We start with an antibody Fv set against a TusE/DsrC/DsvC family sulfur relay protein from Thermanaerosceptrum fracticalcis.

The target: MAMARMDREGYLVDWSEWDEEVAQVLARDEGIEHLTEKHWLVISFIRNYYEDFQQIPSLRKICTHTGLNTLEIYRLFPSGPVRGPCRIAGLSSLSGC

The starting design: VH: QVQLVQSGAEVKKPGESVKVSCKASGYKPIGMLIHWVRQAPGQGLEWMGWIVIYVGNTQYNEKFKGRVTITADKSTSTAYMELSSLRSEDTAVYYCARLLFDIFYWGQGTTVTVSS VL: DIQMTQSPSSLSASVGDRVTITCKASQNIDDDLAWYQQKPGKAPKLLISSGSTLQSGVPSRFSGSGSGTDFTLTISSLQPEDFATYFCQQYYSNLLTFGQGTKVEIK

The two are predicted to dock like this:
Amino acid sequence: MAMARMDREGYLVDWSEWDEEVAQVLARDEGIEHLTEKHWLVISFIRNYYEDFQQIPSLRKICTHTGLNTLEIYRLFPSGPVRGPCRIAGLSSLSGC
Amino acid sequence: QVQLVQSGAEVKKPGESVKVSCKASGYKPIGMLIHWVRQAPGQGLEWMGWIVIYVGNTQYNEKFKGRVTITADKSTSTAYMELSSLRSEDTAVYYCARLLFDIFYWGQGTTVTVSS
Amino acid sequence: DIQMTQSPSSLSASVGDRVTITCKASQNIDDDLAWYQQKPGKAPKLLISSGSTLQSGVPSRFSGSGSGTDFTLTISSLQPEDFATYFCQQYYSNLLTFGQGTKVEIK
Repeated sequence: MAMARMDREGYLVDWSEWDEEVAQVLARDEGIEHLTEKHWLVISFIRNYYEDFQQIPSLRKICTHTGLNTLEIYRLFPSGPVRGPCRIAGLSSLSGC
Repeated sequence: QVQLVQSGAEVKKPGESVKVSCKASGYKPIGMLIHWVRQAPGQGLEWMGWIVIYVGNTQYNEKFKGRVTITADKSTSTAYMELSSLRSEDTAVYYCARLLFDIFYWGQGTTVTVSS
Repeated sequence: DIQMTQSPSSLSASVGDRVTITCKASQNIDDDLAWYQQKPGKAPKLLISSGSTLQSGVPSRFSGSGSGTDFTLTISSLQPEDFATYFCQQYYSNLLTFGQGTKVEIK
């Protein structure tokens, strides 16, 4: 199996290797069995935001751009409303996760 | 290029309904949040509600709750705003607007005239 | 709801004047404030996002400043094409609210 490379902290090494399958693998490691439409809304926003600004969006920006409130995002991402989806989006602590 | 194209002008009588469309194109991430805003002649802008096209969740301004319905067709990336029980004070230009990375992109506006 | 109070409601100015317009939010909105120019019969034109970020194609005589609750739009040297209505908009919340507008008229 051609698995994408992860660093010692479990983050994707090469941004270009990210795809839906990698996201599902990262999600399961985060305790998320299946990525739903609401999960993808957040993950896709973070990826696209980073592509344009080379920065991680704040929780408030995630809320205002996705229409989800903070409680909903916490329920979707158990490890944290920014760190969780940031990692699943293929970003790392070096990107500001 | 982010672009919002709205349906054409409408003339209505009191008590009728109007449905305005807003087709989004260009940059297409999953999840497209569209706001509806109106402006009566000589007046300021008034927020009506929003929808996330690909999820269908909405929120409405309480002033319009019960008269406004916002829907979407995700296969065409189109949002719709329907305002029922029209009154003469509903005469306005209706805009859709999309928030994308702290920038609002506006449709060209749809003039709705309600006259007896 | 976050109330946006804009002042003045109108002003008269001459070409070349420095014009300032203020917008006050009823609560902290960080820098999530936009400034628009609107001419009769036209859609609003975005001038400033994020309180101070000048949009592409907007002349450098326009500037925005402020954060939190108090924001200012400045036109450093008014030009004939700048006679229009200007308004602020907060997007800190998805319940969008707008200032009532400032009509800038020729003196």

Numbering runs sequentially along each chain, and antibody residues are marked VH or VL. The structures here are models, so every binding effect is a prediction rather than a measurement.

The antibody sits on a mostly helical surface. In CDR-H3, VH F101 nestles among target F45, N48, Y49 and F53, VH L99 meets target T64 and H65, and VH D102 pairs with target K61. CDR-H2 covers target K38, L41 and G67, while framework VH K74 pairs with target E37. From the other side, VL D30, D32 and Y92 gather around target R60. This is our first working design.

## Candidate 1: VL N94S

In the VL N94S variant, predicted recognition of the target is poorer than in the working design. The asparagine, in CDR-L3, rests against target T64. With serine, the complex cannot be placed reliably, so we can only infer that the shorter side chain falls short.

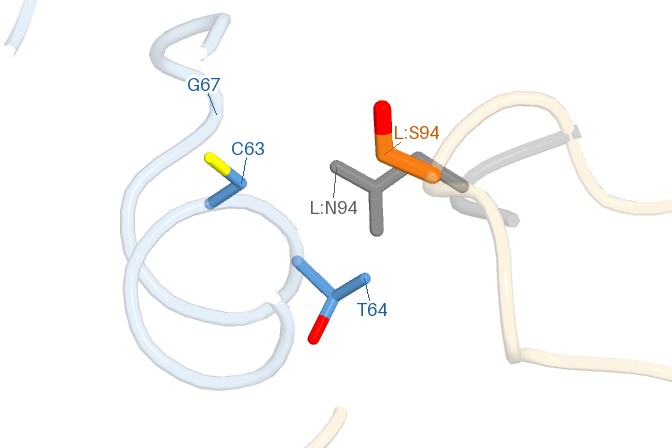
VL N94S near target C63, T64 and G67, with the old side chain gray, the new one orange and target residues blue. Each close-up shows one of several predicted models, with close polar atoms joined by dashes; the text counts only contacts that most of the models share.

## Candidate 2: VL Y92H

Binding-wise, VL Y92H is predicted to be impaired. The tyrosine lies against target R60, and a broad aromatic face is a natural partner for arginine. Histidine's ring is smaller and more polar, and the variant's position is uncertain.

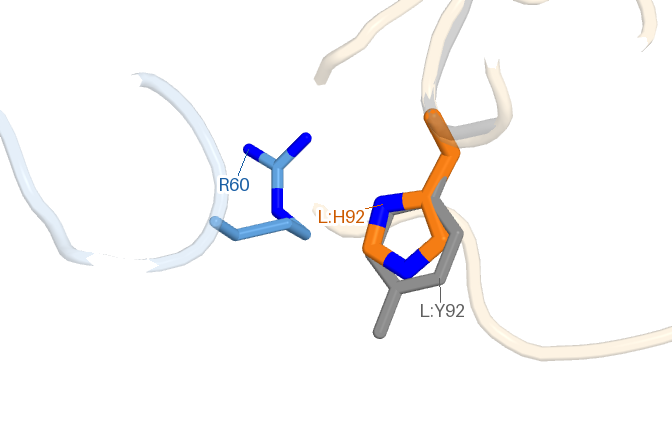
VL Y92H, laid onto the earlier design's pose, beside target R60.

## Candidate 3: VH V55T+L100H, VL D30S+Y92G

With VH V55T+L100H and VL D30S+Y92G, the antibody is expected to associate less readily than the working design. The VL mutations remove both a salt bridge and a ring from target R60. The VH mutations add polarity where valine meets target K38 and leucine grazes target H65. No dependable pose emerges, and we cannot single out a cause.

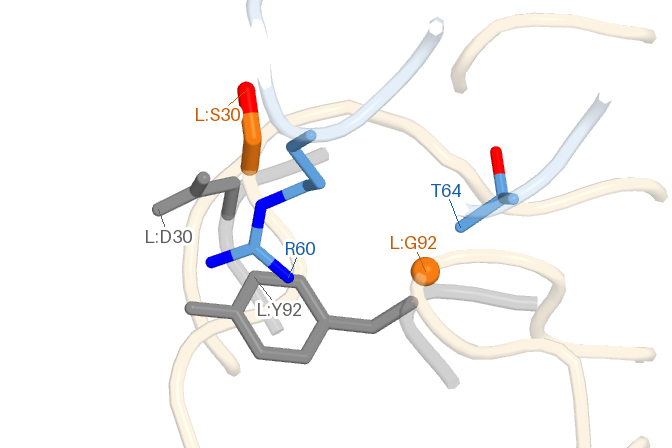
VL Y92G and D30S with target R60 and T64.

## Candidate 4: VH V52P

For VH V52P, modeled recognition is poorer. The valine makes a hydrophobic contact with target L41, while the proline variant has no clear placement. Proline restricts the backbone and may distort CDR-H2.

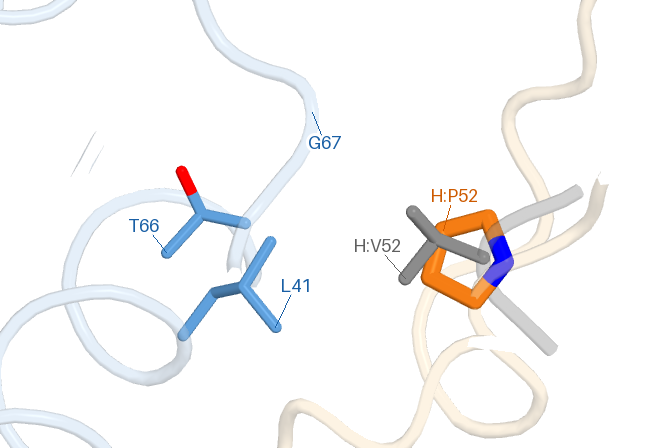
VH V52P near target L41, T66 and G67.

## Candidate 5: VH L33Y+N57K+F101D+D102V

Binding of VH L33Y+N57K+F101D+D102V is predicted to be impaired, with an unresolved pose. VH L33 and N57 only brush the target, around G67. But VH F101D puts a charge into an aromatic patch, and D102V gives up the salt bridge to target K61. Those two are plausible suspects, though neither is isolated.

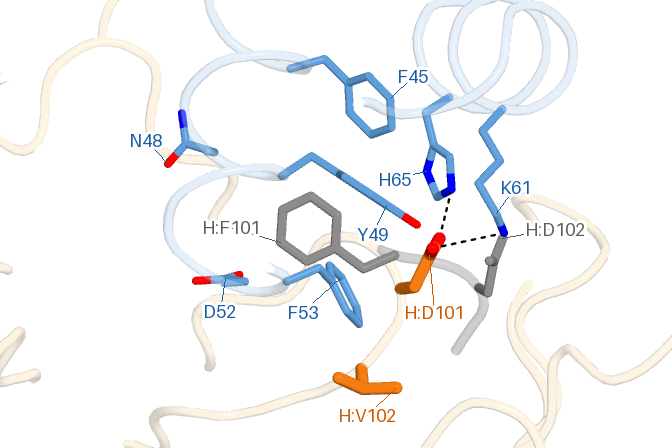
VH F101D and D102V with target F45, Y49, F53, K61 and H65.

## Candidate 6: VL Y92M

VL Y92M is expected to associate less readily, and its placement is unreliable. Methionine keeps hydrophobic bulk but lacks the flat ring that lies against target R60. Taken with histidine, this suggests that tyrosine's size and shape both matter.

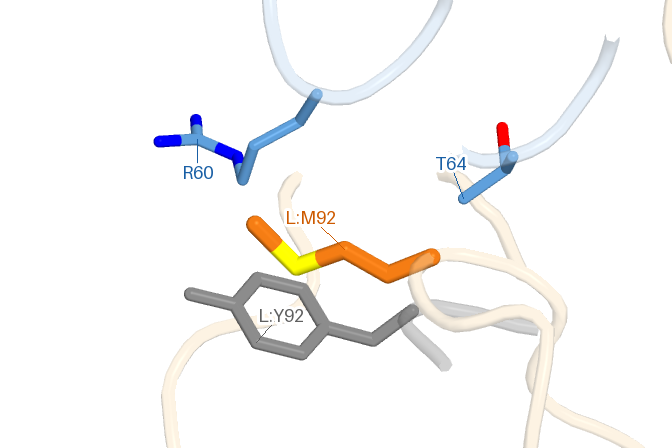
VL Y92M beside target R60 and T64.

## Candidate 7: VH N57Q

In VH N57Q, predicted recognition is poorer. The asparagine only skims target G67, and glutamine extends the same amide by a carbon. The variant has no trustworthy pose, and so faint a contact does not explain the loss.

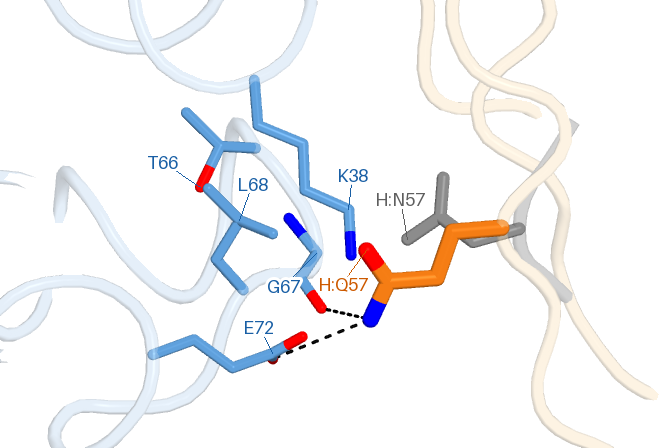
VH N57Q near target K38, G67 and L68.

## Candidate 8: VH Y27S+G31R+D102I, VL Y92V

Modeled binding of VH Y27S+G31R+D102I with VL Y92V is impaired, and the pose is uncertain. In CDR-H1, we lose a ring grazing target N48 and D52 and add a bulky cation near target L41. The side-chain partners of target K61 and R60 are also replaced at VH 102 and VL 92. Any of these could contribute.

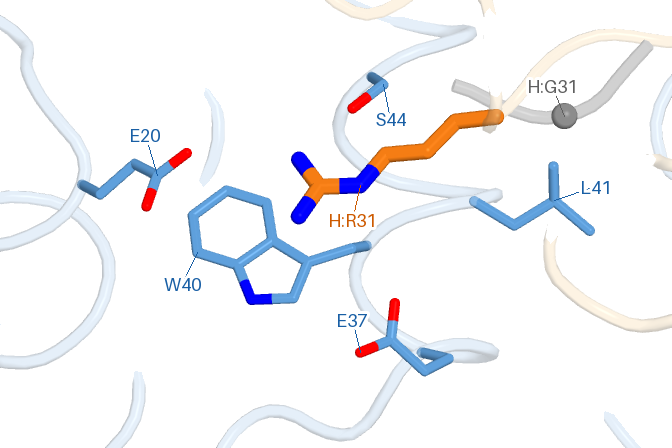
VH G31R near target E37, W40, L41 and S44.

## Candidate 9: VH Y27H+L33G+L99F, VL Y91E

VH Y27H+L33G+L99F with VL Y91E is predicted to associate less readily. VH L99 fits against target T64 and H65, with VH L33 and VL Y91 lightly touching that region, and VH Y27 sits apart near target D52. Reshaping these neighbors together may spoil the fit, but no reliable pose tells us how.

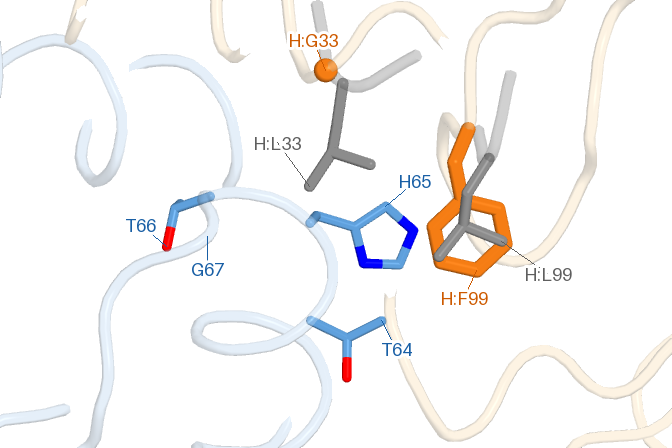
VH L99F and L33G beside target T64, H65, T66 and G67.

## Candidate 10: VH V55T

With VH V55T alone, predicted recognition is poorer and the pose unclear. Threonine has nearly valine's shape but trades a methyl for a hydroxyl. Since the valine leans on target K38, perhaps along its hydrocarbon stem, we infer a preference for nonpolar contact.

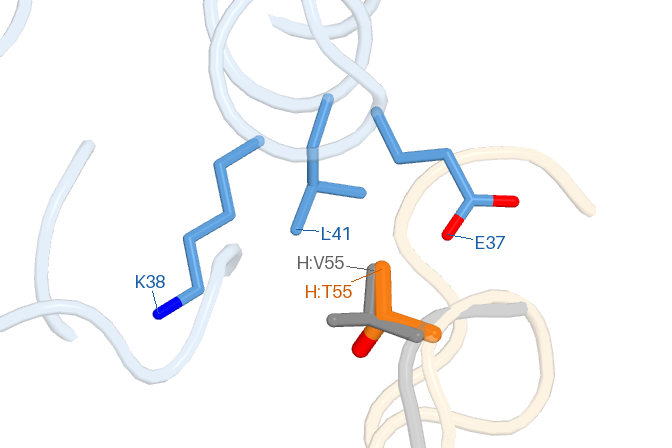
VH V55T with target E37, K38 and L41.

## Candidate 11: VH G31D

Binding-wise, VH G31D is predicted to be greatly improved, and it becomes the working design. Glycine just grazes target L41, while aspartate lightly touches target L41, F45 and H65. Such modest contacts hardly explain so large a gain. A side chain here may steady CDR-H1, since glycine leaves the backbone unusually free.

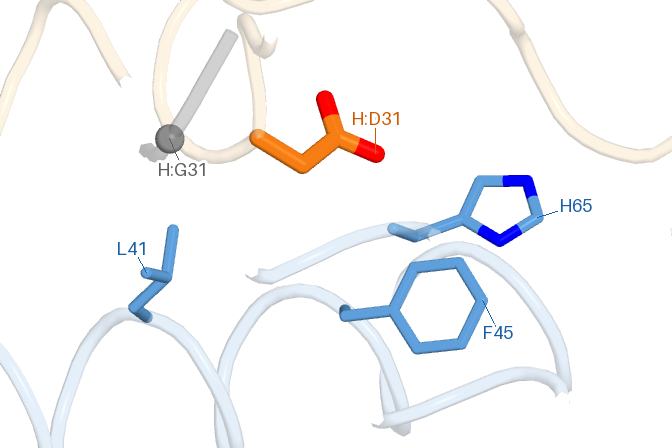
VH G31D near target L41, F45 and H65.

## Candidate 12: VH D31Q

VH D31Q is expected to associate about as readily as the working design, so we keep aspartate. Glutamine reaches further, resting against target F45 and N48 and hydrogen bonding to the latter. VL N94 also gains a bond to the backbone of target T64. Extra contacts bring no clear benefit, but the tie suggests VH 31 does not require a negative charge.

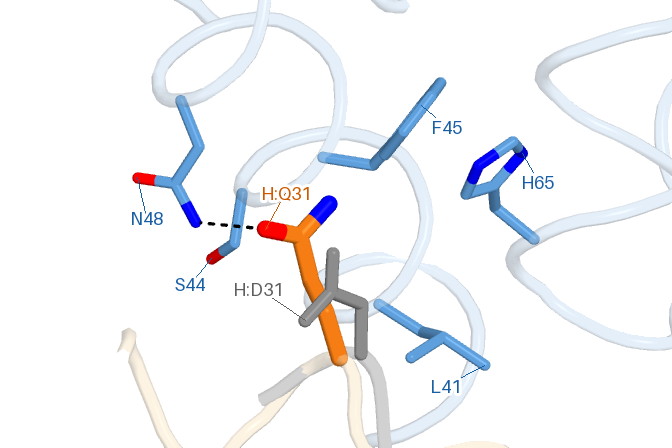
VH D31Q with target F45, N48 and H65.

## Candidate 13: VL D30E

In VL D30E, predicted recognition is about equal to that of the working design, which stays as it is. Both acids form a salt bridge with target R60, whose long, flexible side chain can presumably accommodate either length.

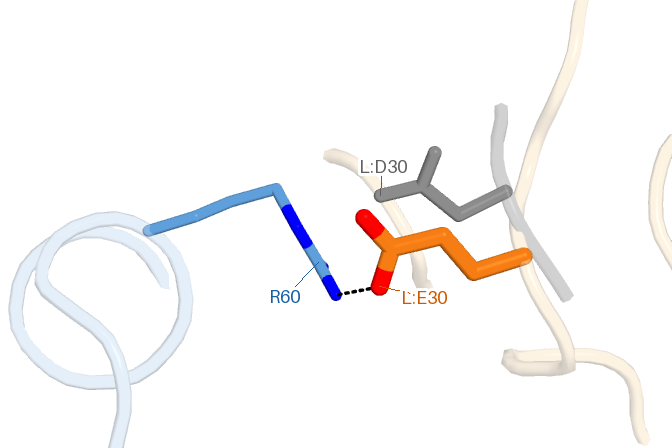
VL D30E beside target R60.

## Candidate 14: VH F101Y

Modeled binding of VH F101Y is improved, and we carry it forward. The ring stays among target F45, Y49, D52 and F53, and the backbone keeps its bond to target H65. Tyrosine adds hydrogen bonds to target D52 and the backbone of target N48, so its hydroxyl seems to suit the patch's polar rim. Elsewhere, VH K28 gains a salt bridge to target D52 and a bond to the N48 backbone, and VL N94 bonds to the backbone of target T64.

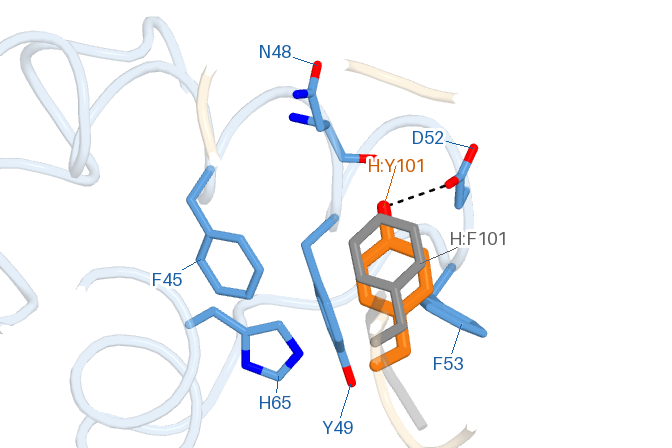
VH F101Y among target F45, N48, Y49, D52, F53 and H65.

## Candidate 15: VH K28Y+I30L+Y54L+N57D

VH K28Y+I30L+Y54L+N57D is predicted to associate more readily and becomes the working design. At VH 28, salt bridges to target E51 and D52 and the bond to the N48 backbone give way to a ring that lies against N48 and D52 and hydrogen bonds to D52. VH L30 touches target S44 more lightly than isoleucine does. VH L54 keeps the contact with target E37 and adds hydrophobic L41. VH D57 replaces glancing contacts along target T66 to L68 with a salt bridge to K38. The credit belongs to the set.

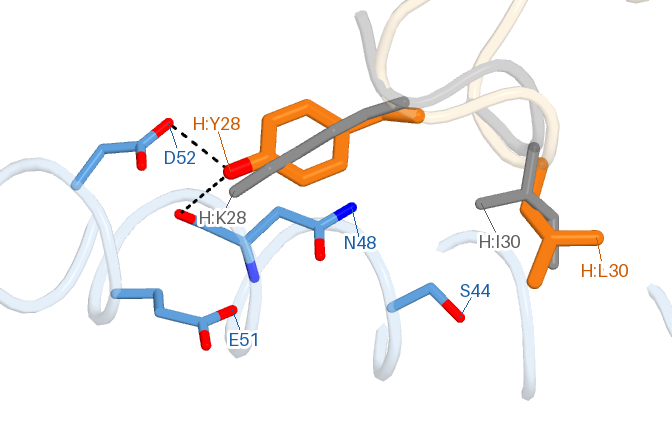
VH K28Y and I30L with target S44, N48, E51 and D52.

## Candidate 16: VL N94S

With VL N94S in this new background, predicted recognition is again poorer. Asparagine rests against target T64 and bonds to its backbone, whereas serine only brushes it, supporting our inference about reach. Farther away, VH Y27 and Y28 lose their bonds to target D52, so the whole antibody may sit a little differently.

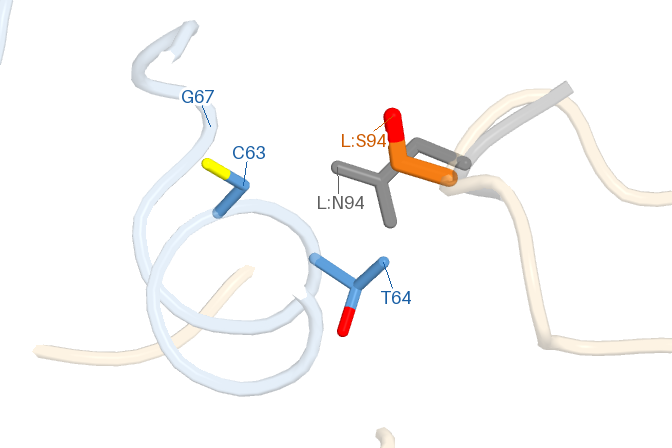
VL N94S beside target C63, T64 and G67.

## Candidate 17: VH Y28G+D31L+D57N, VL D30E

Binding of VH Y28G+D31L+D57N with VL D30E is predicted to be impaired. VH G28 has none of tyrosine's steady contact with target N48 and D52, and VH N57 loses the salt bridge to target K38. VH L31 makes firmer contact with target F45, and VL E30 still pairs with target R60. The losses at VH 28 and 57 are likely causes, though neither is tested alone.

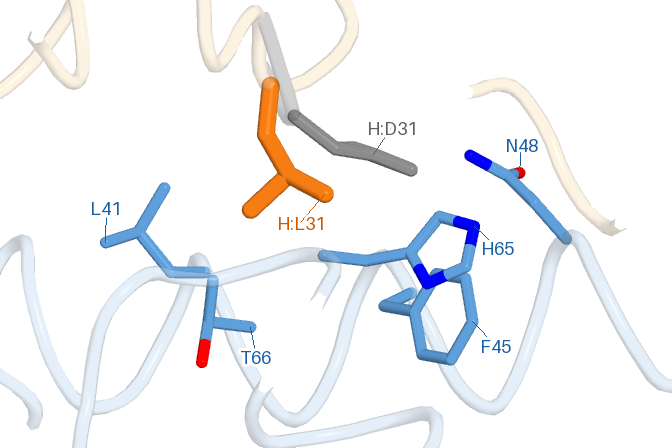
VH D31L near target L41, F45, N48 and H65.

## What the target wants

The best design is candidate 15, which carries VH K28Y+I30L+G31D+Y54L+N57D+F101Y. It has a confidently modeled interface and is predicted to bind far better than the start.

The final design: VH: QVQLVQSGAEVKKPGESVKVSCKASGYYPLDMLIHWVRQAPGQGLEWMGWIVILVGDTQYNEKFKGRVTITADKSTSTAYMELSSLRSEDTAVYYCARLLYDIFYWGQGTTVTVSS VL: DIQMTQSPSSLSASVGDRVTITCKASQNIDDDLAWYQQKPGKAPKLLISSGSTLQSGVPSRFSGSGSGTDFTLTISSLQPEDFATYFCQQYYSNLLTFGQGTKVEIK

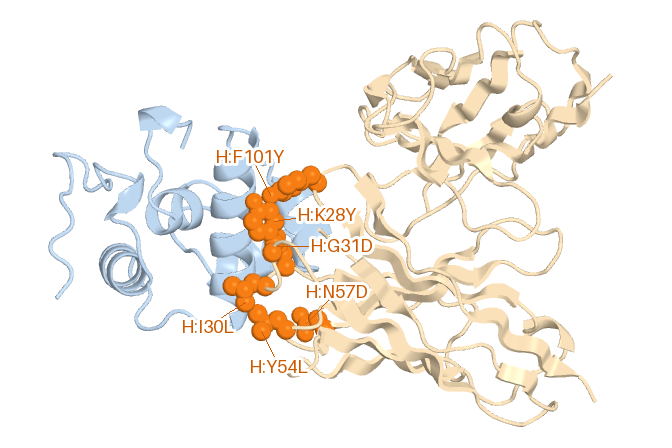
The final complex, with the target pale blue, the antibody pale orange and side chains that differ from the start as orange spheres.

The predictions favor an aromatic ring at VH 101 against target F45, Y49 and F53, preferably tyrosine, which also bonds to target D52. Tyrosines at VH 27 and 28 share that acid. At VH 31, they favor a polar side chain, aspartate or glutamine, over glycine.

Around target K38 and L41, the favored design has nonpolar side chains at VH 52, 54 and 55. Opposite charges line the site: VH D57 meets target K38, VH K74 meets E37, VH D102 meets K61, and VL D30 and D32 meet R60, with glutamate also tolerated at VL 30. VL Y92 covers target R60, VL N94 reaches target T64, and VH L99 rests against target H65.

The predictions argue against replacing VL Y92, shortening VL N94 to serine, or putting proline at VH 52, threonine at VH 55 or glutamine at VH 57. Removing the salt-bridging acids also looks unfavorable, although that evidence comes only from combined mutations.